Target, a DUF3750 domain-containing protein from a Gammaproteobacteria bacterium: MLWISVALIGGIASAAATSRLLEPIPVGDAVAPDPRTTGEAVVQVYGADVWGFRGFFAIHTWVATKARDAETYTIYQVIGWHLRRHGTVLSITEGRPDRPWFRSPPKLLFERRGGDAAELVSAIHEAALSYPHQNEYTMWPGPNSNSFTAWIGLRVPELGLQLPAKAIGKSWMQNNLPNS

Starting binder, a 74-residue minibinder: QDEEDLIFMQMMQQFMQFMQQVANGDDDAYDDFLDDLGDFEDDDDFRDFLDDNDDDDDDDTIYALAFQLFMMMV

Predicted structure:
Amino acid sequence: MLWISVALIGGIASAAATSRLLEPIPVGDAVAPDPRTTGEAVVQVYGADVWGFRGFFAIHTWVATKARDAETYTIYQVIGWHLRRHGTVLSITEGRPDRPWFRSPPKLLFERRGGDAAELVSAIHEAALSYPHQNEYTMWPGPNSNSFTAWIGLRVPELGLQLPAKAIGKSWMQNNLPNS
Amino acid sequence: QDEEDLIFMQMMQQFMQFMQQVANGDDDAYDDFLDDLGDFEDDDDFRDFLDDNDDDDDDDTIYALAFQLFMMMV
Repeated sequence: MLWISVALIGGIASAAATSRLLEPIPVGDAVAPDPRTTGEAVVQVYGADVWGFRGFFAIHTWVATKARDAETYTIYQVIGWHLRRHGTVLSITEGRPDRPWFRSPPKLLFERRGGDAAELVSAIHEAALSYPHQNEYTMWPGPNSNSFTAWIGLRVPELGLQLPAKAIGKSWMQNNLPNS
Repeated sequence: QDEEDLIFMQMMQQFMQFMQQVANGDDDAYDDFLDDLGDFEDDDDFRDFLDDNDDDDDDDTIYALAFQLFMMMV
């Protein structure tokens, strides 16, 4: 009786504990500063658990910038199913960066405000446009959304961006650097 | 990388368990999967993705769709 109960509880607890140990550690509130009251430049990276049971193990990430005095954010991400209709997996949109990824609440993984952030906004835009895998998507080993976010970090080393373990595919770019 | 490999292996093990549950007639597992898809039906790009992968209505089509969705959306 006790051993069977301990094994069942231990198995469930072990899976849940593993997922929580892999969960990203947020650096602040997952609410973007309001552009109407925030003149300074802002750079943010968000992550949200992917849908279904995979959310215990993996996140989707995206990069958001607001230029100094801009009225909105620019949101950079890779979305695999955009390839067919848009000819690219790279999505560059304007709006609130702190929306849920489907039903998954966003978590703030990185933030830089004011000061050097203004130069980073321009550098991130150029890095995103130079992403070399815009016409392909592979969840594992990549390139996926986390591969793209890691690419931004490689191209803009001043960010010092580090992604959590749940950002699976983040190592793709380091392992598959282009020759040019 | 080693950590990402372990995470992917755990995800694949959970996916294989899900596929076995569906193959064994576990209606709850299948219904939960369909409920998750409901969040995407209003997305035109996602609907186009689904339409391109919906070639027929048999059981093999269901497994192929589940695998495609599992291998997407990170």

The site on the target included an aromatic loop bearing Trp51, Phe53 and Phe57, a helix running from Trp81 to His86, and further loops around Phe102 and Arg103, Tyr137 to Trp140, and Ala165 to Gly169. The binder had four helices and a short C-terminal tail.

All structures and effects on binding described here came from a predictive model, not from laboratory measurement. Every edit was made in the binder, starting from the baseline, the best design up to that point.

## Variant 1: Phe8→Ile/Phe70→His

With Phe8→Ile/Phe70→His, predicted binding was weaker. Phe8, in helix 1, had rested against target Met139 and Trp140. Phe70, in helix 4, had met target Phe53, Arg54 and Met139. A smaller side chain and a more polar ring may have covered these surfaces less well, but the model could not place the variant reliably. The starting design remained the baseline.

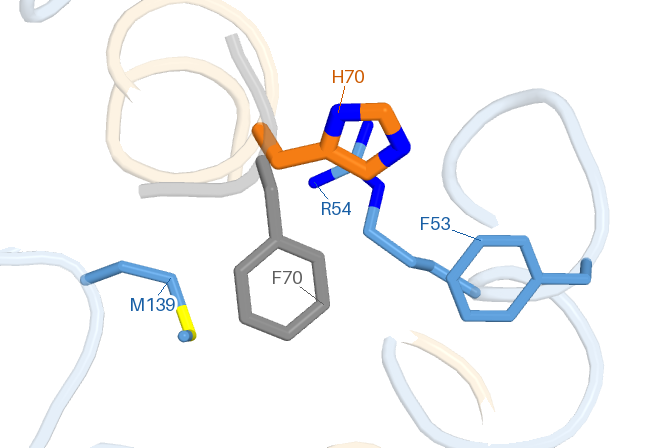
Phe70→His near target Phe53, Arg54 and Met139, with the old side chain in gray, the new one in orange and target residues in blue. Throughout, dashed lines are the polar contacts of just the one model drawn; the description keeps to bonds found in a majority of the models.

## Variant 2: Asp5→Asn

Asp5→Asn left predicted affinity essentially unchanged. In helix 1, the aspartate had only grazed target Trp140, while the neutral amide lay against it. The closer contact brought no evident benefit, and the edit was not kept.

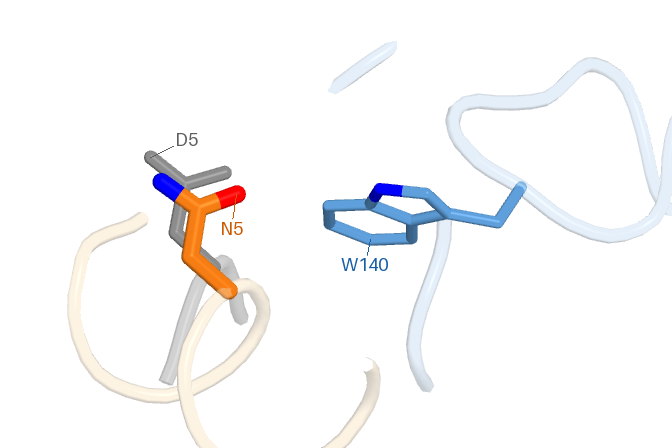
Asp5→Asn beside target Trp140.

## Variant 3: Asp36→Glu/Leu69→Asn

Asp36→Glu/Leu69→Asn made the design less likely to bind, by the model. Asp36, in helix 2, had touched target Trp51 and formed a salt bridge with target Arg103. Leu69, in helix 4, had just reached target Arg54. The variant had no dependable placement, so contacts could not show whether the longer acid or the new amide was responsible. Both were dropped.

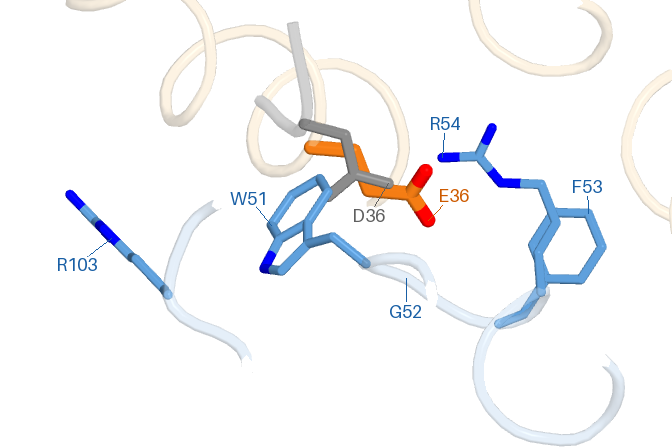
Asp36→Glu with target Trp51, Phe53, Arg54 and Arg103.

## Variant 4: Met72→Asn

The modelled interaction got much stronger with Met72→Asn. At the end of helix 4, methionine had lain against target Gly80 and Tyr137. Asparagine stayed against Tyr137 and added a hydrogen bond involving the backbone, although the binder's Val74 lost one to target Ser145. The shorter, polar residue may have let this end of the binder settle more snugly. This variant became the baseline.

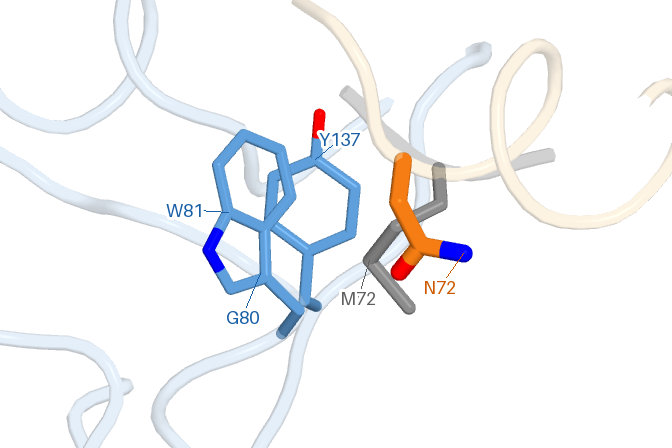
Met72→Asn among target Gly80, Trp81 and Tyr137.

## Variant 5: Asp36→Leu/Phe40→Tyr

Predicted affinity increased with Asp36→Leu/Phe40→Tyr, both in helix 2. In the new baseline, Asp36 had sat against target Phe53, and leucine contacted both that ring and target Trp51. Tyr40 kept the phenylalanine's contact with target Phe102 and also reached target Trp81. Fuller coverage of these aromatics was a plausible cause, though neither edit could be credited alone. Both were carried forward.

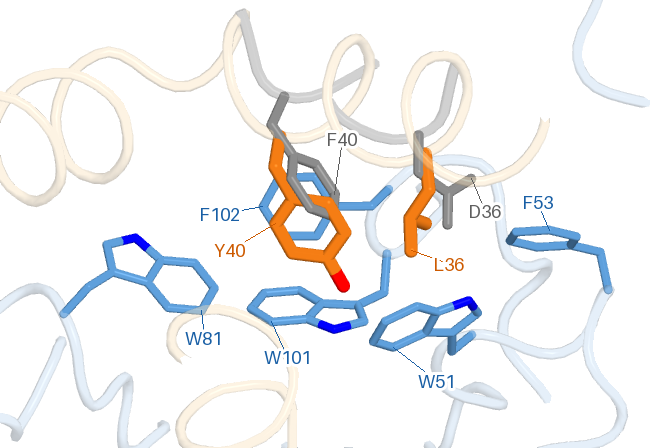
Asp36→Leu/Phe40→Tyr with target Trp51, Phe53, Trp81 and Phe102, the old binder laid onto the new pose.

## Variant 6: Asn72→Asp

Asn72→Asp weakened the modelled interaction. Aspartate retained the backbone hydrogen bond with target Tyr137, but gave up the asparagine's packing against target Trp81 and Tyr137 and touched target Gly80 instead. Since the two side chains are nearly the same size, the charge probably suited these aromatic surroundings less well than a neutral amide. Asn72 stayed.

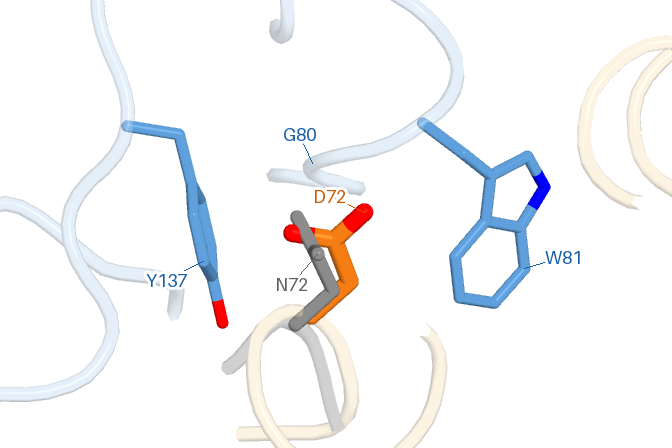
Asn72→Asp near target Gly80, Trp81 and Tyr137.

## Variant 7: Glu4→Val/Asp44→Val

For Glu4→Val/Asp44→Val, predicted binding was far weaker. Glu4, early in helix 1, had lain along target Trp140, Ile168 and Lys170, hydrogen bonding to the backbone of target Gly169 and Lys170 and to Ser171. Valine kept only the Trp140 contact, and the binder shifted. Position 44, in helix 3, went from no steady contact to brushing target Arg85. The lost glutamate bonds looked the likelier cause, and neither edit was kept.

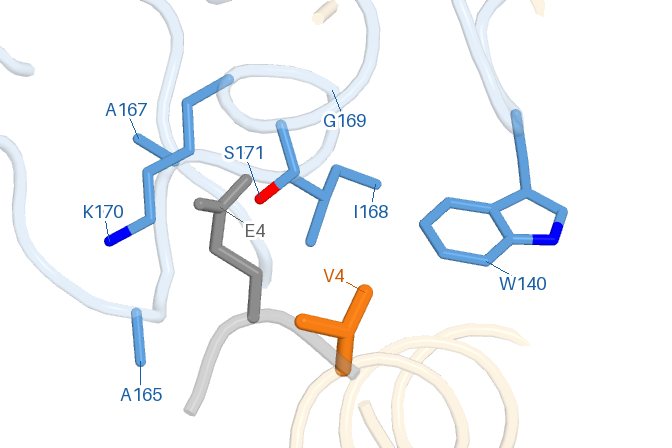
Glu4→Val with target Trp140, Ile168, Gly169, Lys170 and Ser171.

## Variant 8: Phe33→Glu/Phe49→Glu

Phe33→Glu/Phe49→Glu sharply decreased predicted affinity. Phe33, in helix 2, had leaned on target Trp51, and Phe49, in helix 3, on target Trp81. The glutamates instead formed salt bridges with target Arg54 and Arg84, respectively, and the binder moved. Those charge pairs apparently could not replace ring contacts with the tryptophans. The baseline was retained.

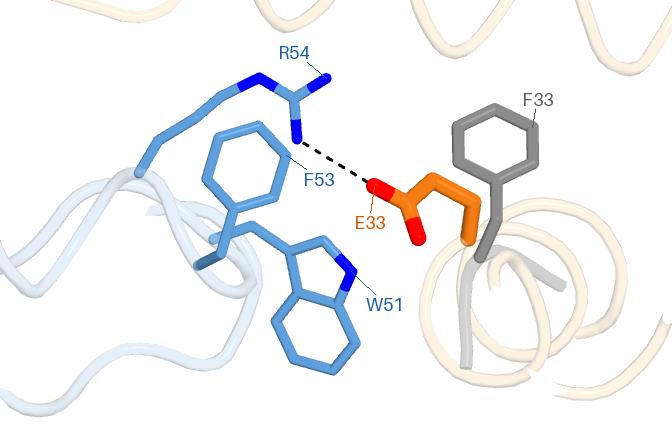
Phe33→Glu near target Trp51, Phe53 and Arg54, with the old binder superimposed on the new pose.

## Variant 9: Gln14→Leu/Val74→Trp

By the model, Gln14→Leu/Val74→Trp was much less likely to bind. Gln14, in helix 1, had touched target Phe56. The terminal Val74 had nestled among target Met139, Asn144 and Ile168, with a backbone hydrogen bond to target Tyr137. Tryptophan may have been too bulky there, but with no trustworthy pose and a second edit present, this remained conjecture. Both edits were discarded.

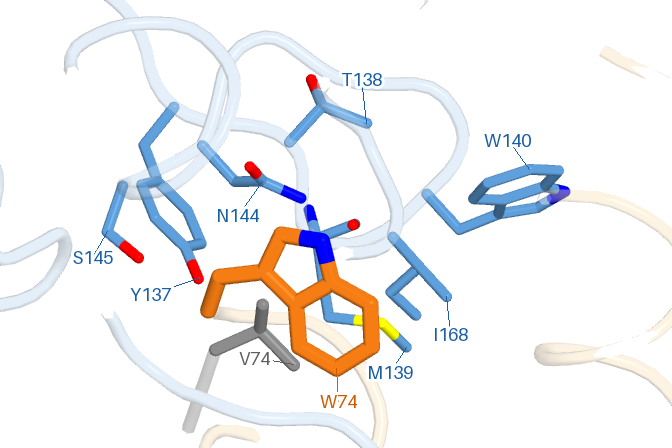
Val74→Trp among target Tyr137, Met139, Asn144 and Ile168, the variant laid onto the earlier design's pose.

## Variant 10: Phe18→Ile/Ala66→Pro

Predicted binding weakened with Phe18→Ile/Ala66→Pro. In helix 1, Ile18 kept the phenylalanine's contacts with target Trp51 and Arg54 and added target Phe53. Position 66 skimmed target Trp51 both before and after. The contacts did not explain the decline, though proline lacks a backbone NH and may have disturbed helix 4. The baseline stood.

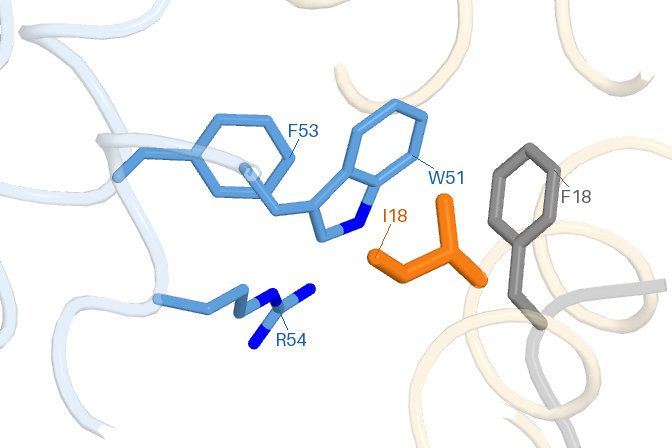
Phe18→Ile against target Trp51, Phe53 and Arg54.

## Variant 11: Asp32→Ala/Met73→Gln

Asp32→Ala/Met73→Gln strengthened the modelled interaction. In helix 2, alanine gave up the aspartate's contact with target Phe53 and its salt bridge with target Arg54. In the tail, Gln73 matched the methionine's contacts with target Val50 and Trp51, and its amide added a hydrogen bond to the Trp51 backbone. The binder's Gln14 also gained a bond to the backbone of target Arg54. These bonds may have outweighed the lost salt bridge, although the edits were not separated. The pair entered the baseline.

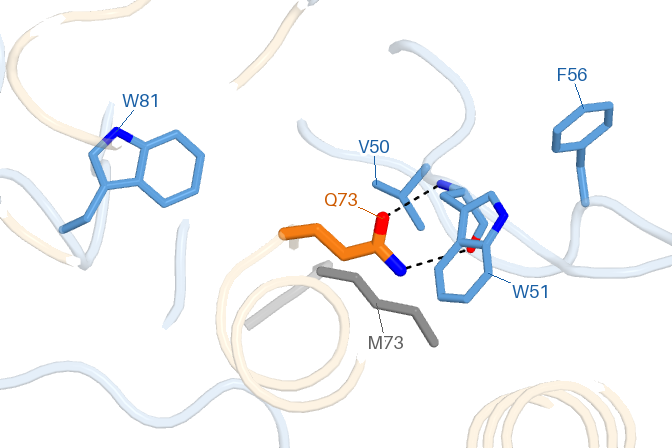
Met73→Gln with target Val50, Trp51, Phe56 and Trp81.

## Variant 12: Asp28→Glu/Asp35→Phe

Predicted affinity fell steeply with Asp28→Glu/Asp35→Phe, both in helix 2. Position 28 had no steady target contact with either acid. Asp35 had held target Arg103 through a salt bridge and a backbone hydrogen bond, whereas phenylalanine found no lasting partner. This pointed toward position 35 without isolating it. Neither edit was adopted.

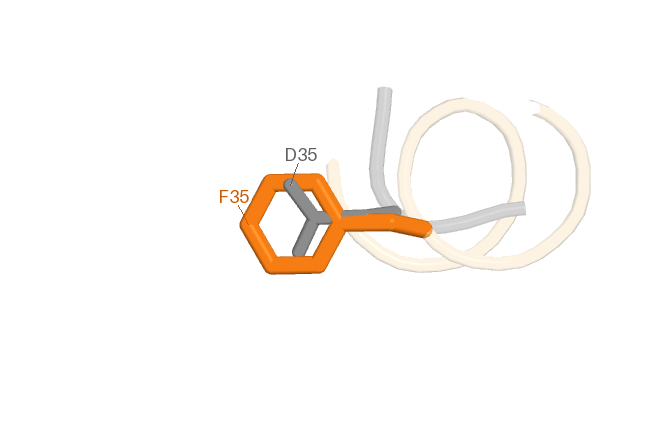
Asp35→Phe, with the old binder laid onto the new pose and no target residue close enough to draw.

## Variant 13: Gln14→Ser/Asp35→Phe

The modelled interaction was much weaker for Gln14→Ser/Asp35→Phe. Serine still touched target Phe57 but lost the glutamine's contact and backbone-directed hydrogen bond with target Arg54, presumably for lack of reach. Phe35 again failed to engage target Arg103. Either loss could have contributed, and the baseline was unchanged.

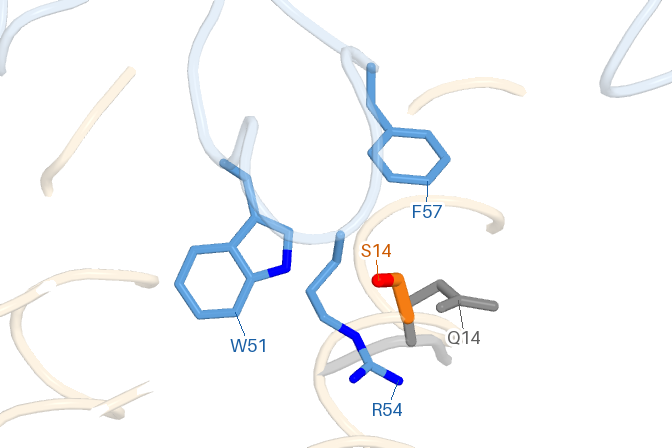
Gln14→Ser near target Trp51, Arg54 and Phe57, with the old binder overlaid on the new pose.

## Variant 14: Gln1→Asn/Tyr40→Val

Gln1→Asn/Tyr40→Val left the design far less likely to bind, by the model. At the N-terminus, the hydrogen bond moved from target Asn175 to target Ser171. Val40 kept contact with target Phe102 but no longer reached target Trp81. A small branched side chain probably could not span the two rings, though the first edit may also have mattered. Both were set aside.

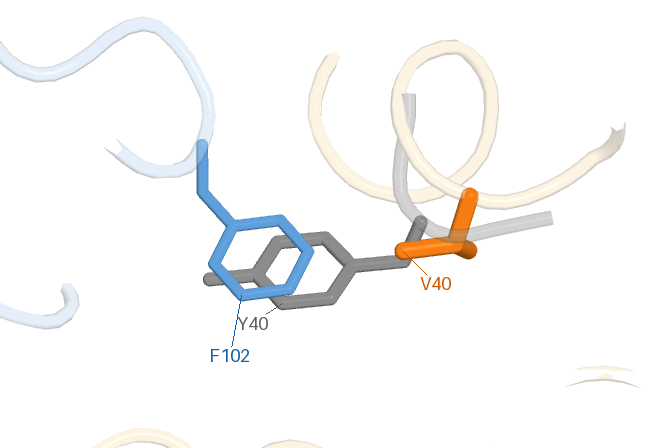
Tyr40→Val beside target Phe102, the old binder laid onto the new pose.

## Variant 15: Glu4→Asp

Glu4→Asp greatly decreased predicted affinity. Aspartate touched only target Ile168, losing the hydrogen bonds to target Gly169, Lys170 and Ser171 and the contact with target Trp140. The charge was the same and the side chain just one methylene shorter, suggesting that the carboxylate needed glutamate's length to reach its partners. Glu4 was retained.

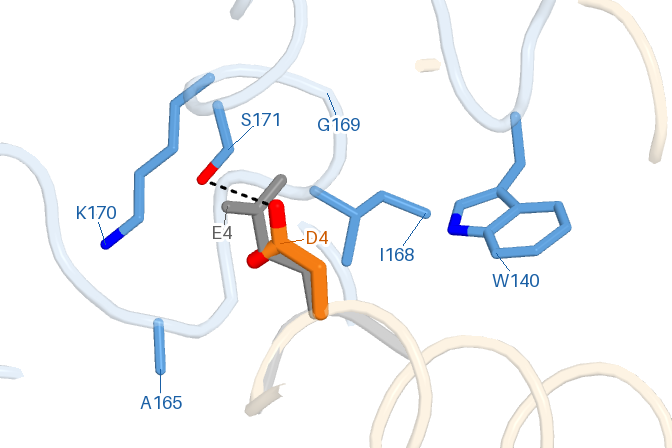
Glu4→Asp with target Trp140, Ile168, Gly169, Lys170 and Ser171, the old binder superimposed on the new pose.

## Variant 16: Asp35→Gln/Asp44→Glu

With Asp35→Gln/Asp44→Glu, the modelled interaction got weaker. Neutral Gln35 could not form the salt bridge with target Arg103 and made no steady contact. Glu44 lost only a marginal contact with target Arg85. Polarity without charge seemed insufficient at position 35, though the second edit left some doubt. The baseline did not change.

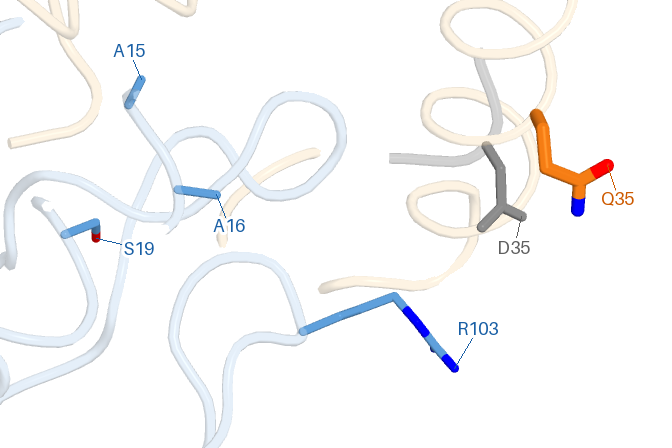
Asp35→Gln with target Ala15, Ala16, Ser19 and Arg103.

## Variant 17: Phe33→Gln/Met71→Gln

Phe33→Gln/Met71→Gln gave weaker predicted binding. Gln33 still lay against target Trp51, and position 71, in helix 4, remained at the fringe of target Tyr137 and Met139. These unchanged partners offered little explanation, but an amide may cover a tryptophan less well than a phenyl ring does. The edits were not carried forward.

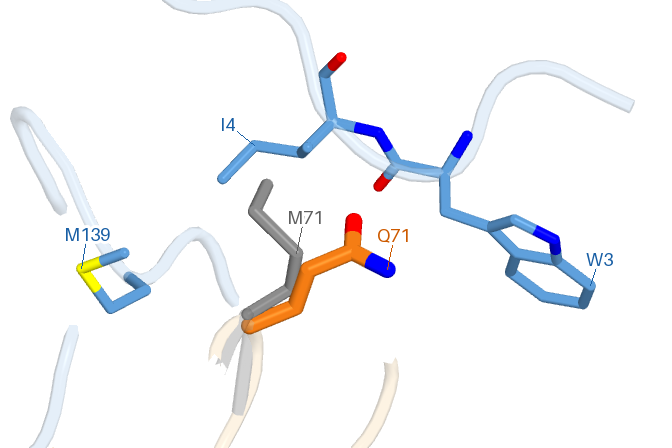
Met71→Gln near target Trp3, Ile4 and Met139, with the old binder laid onto the new pose.

## Variant 18: Asp35→Phe

On its own, Asp35→Phe made predicted binding far weaker. The position lost its salt bridge and backbone hydrogen bond with target Arg103, the binder shifted, and its Gln14 lost the bond to target Arg54. This edit alone could therefore account for the large declines in variants 12 and 13, leaving the effects of Asp28→Glu and Gln14→Ser unresolved. Asp35 stayed.

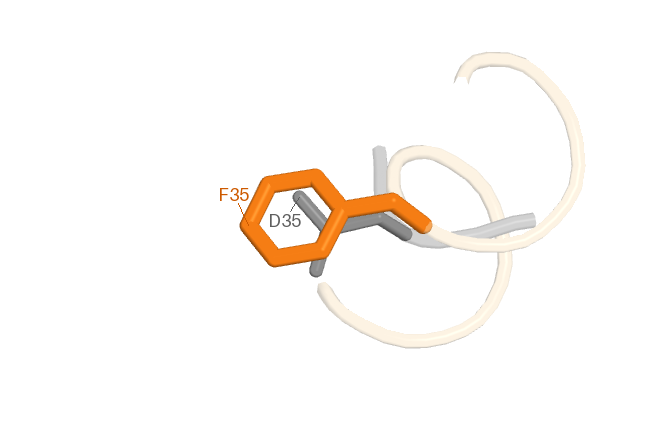
Asp35→Phe, the old binder overlaid on the new pose, with no target residue near enough to be shown.

## Final design

The best design was variant 11, carrying Asp32→Ala/Asp36→Leu/Phe40→Tyr/Met72→Asn/Met73→Gln. Its predicted binding was far stronger than that of the starting binder, and its interface was modelled with confidence.

Final sequence: QDEEDLIFMQMMQQFMQFMQQVANGDDDAYDAFLDLLGDYEDDDDFRDFLDDNDDDDDDDTIYALAFQLFMNQV

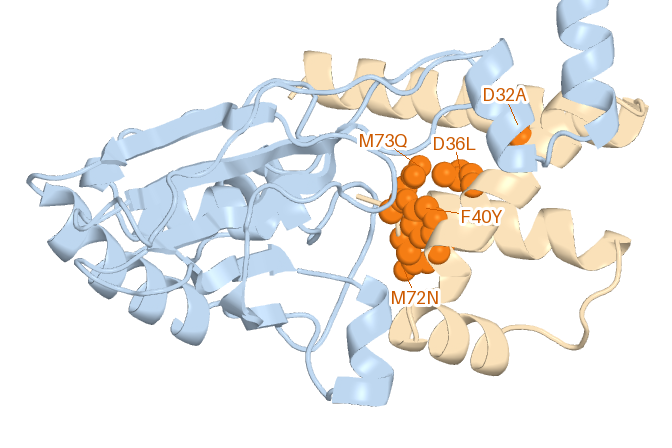
The whole final complex, with the target in pale blue, the binder in pale orange and the side chains that differ from the start as orange spheres.

## What the predictions favored

The clearest preferences came from single edits. Binder position 4 favored glutamate, long enough to bond with target Gly169 to Ser171. Position 35 favored aspartate opposite target Arg103, and position 72 a small neutral amide beside target Trp81 and Tyr137.

Paired edits gave less certain support to binder Leu36 against target Trp51, Tyr40 between target Trp81 and Phe102, and Gln73 bonding to the target Trp51 backbone. They were also consistent with keeping phenylalanines at binder positions 8, 33, 49 and 70, and a compact valine at 74. Binder Asp45, Asp48 and Asp52 formed salt bridges with target Arg84 or Arg85 but were never varied.

Overall, the predictions favored nonpolar cover for the target's aromatic rings, with polar groups placed to reach its backbone and Arg103. They argued against shortening Glu4, removing the charge at 35 or adding one at 72, and more tentatively against trading ring contacts for salt bridges, enlarging Val74 or putting proline in helix 4.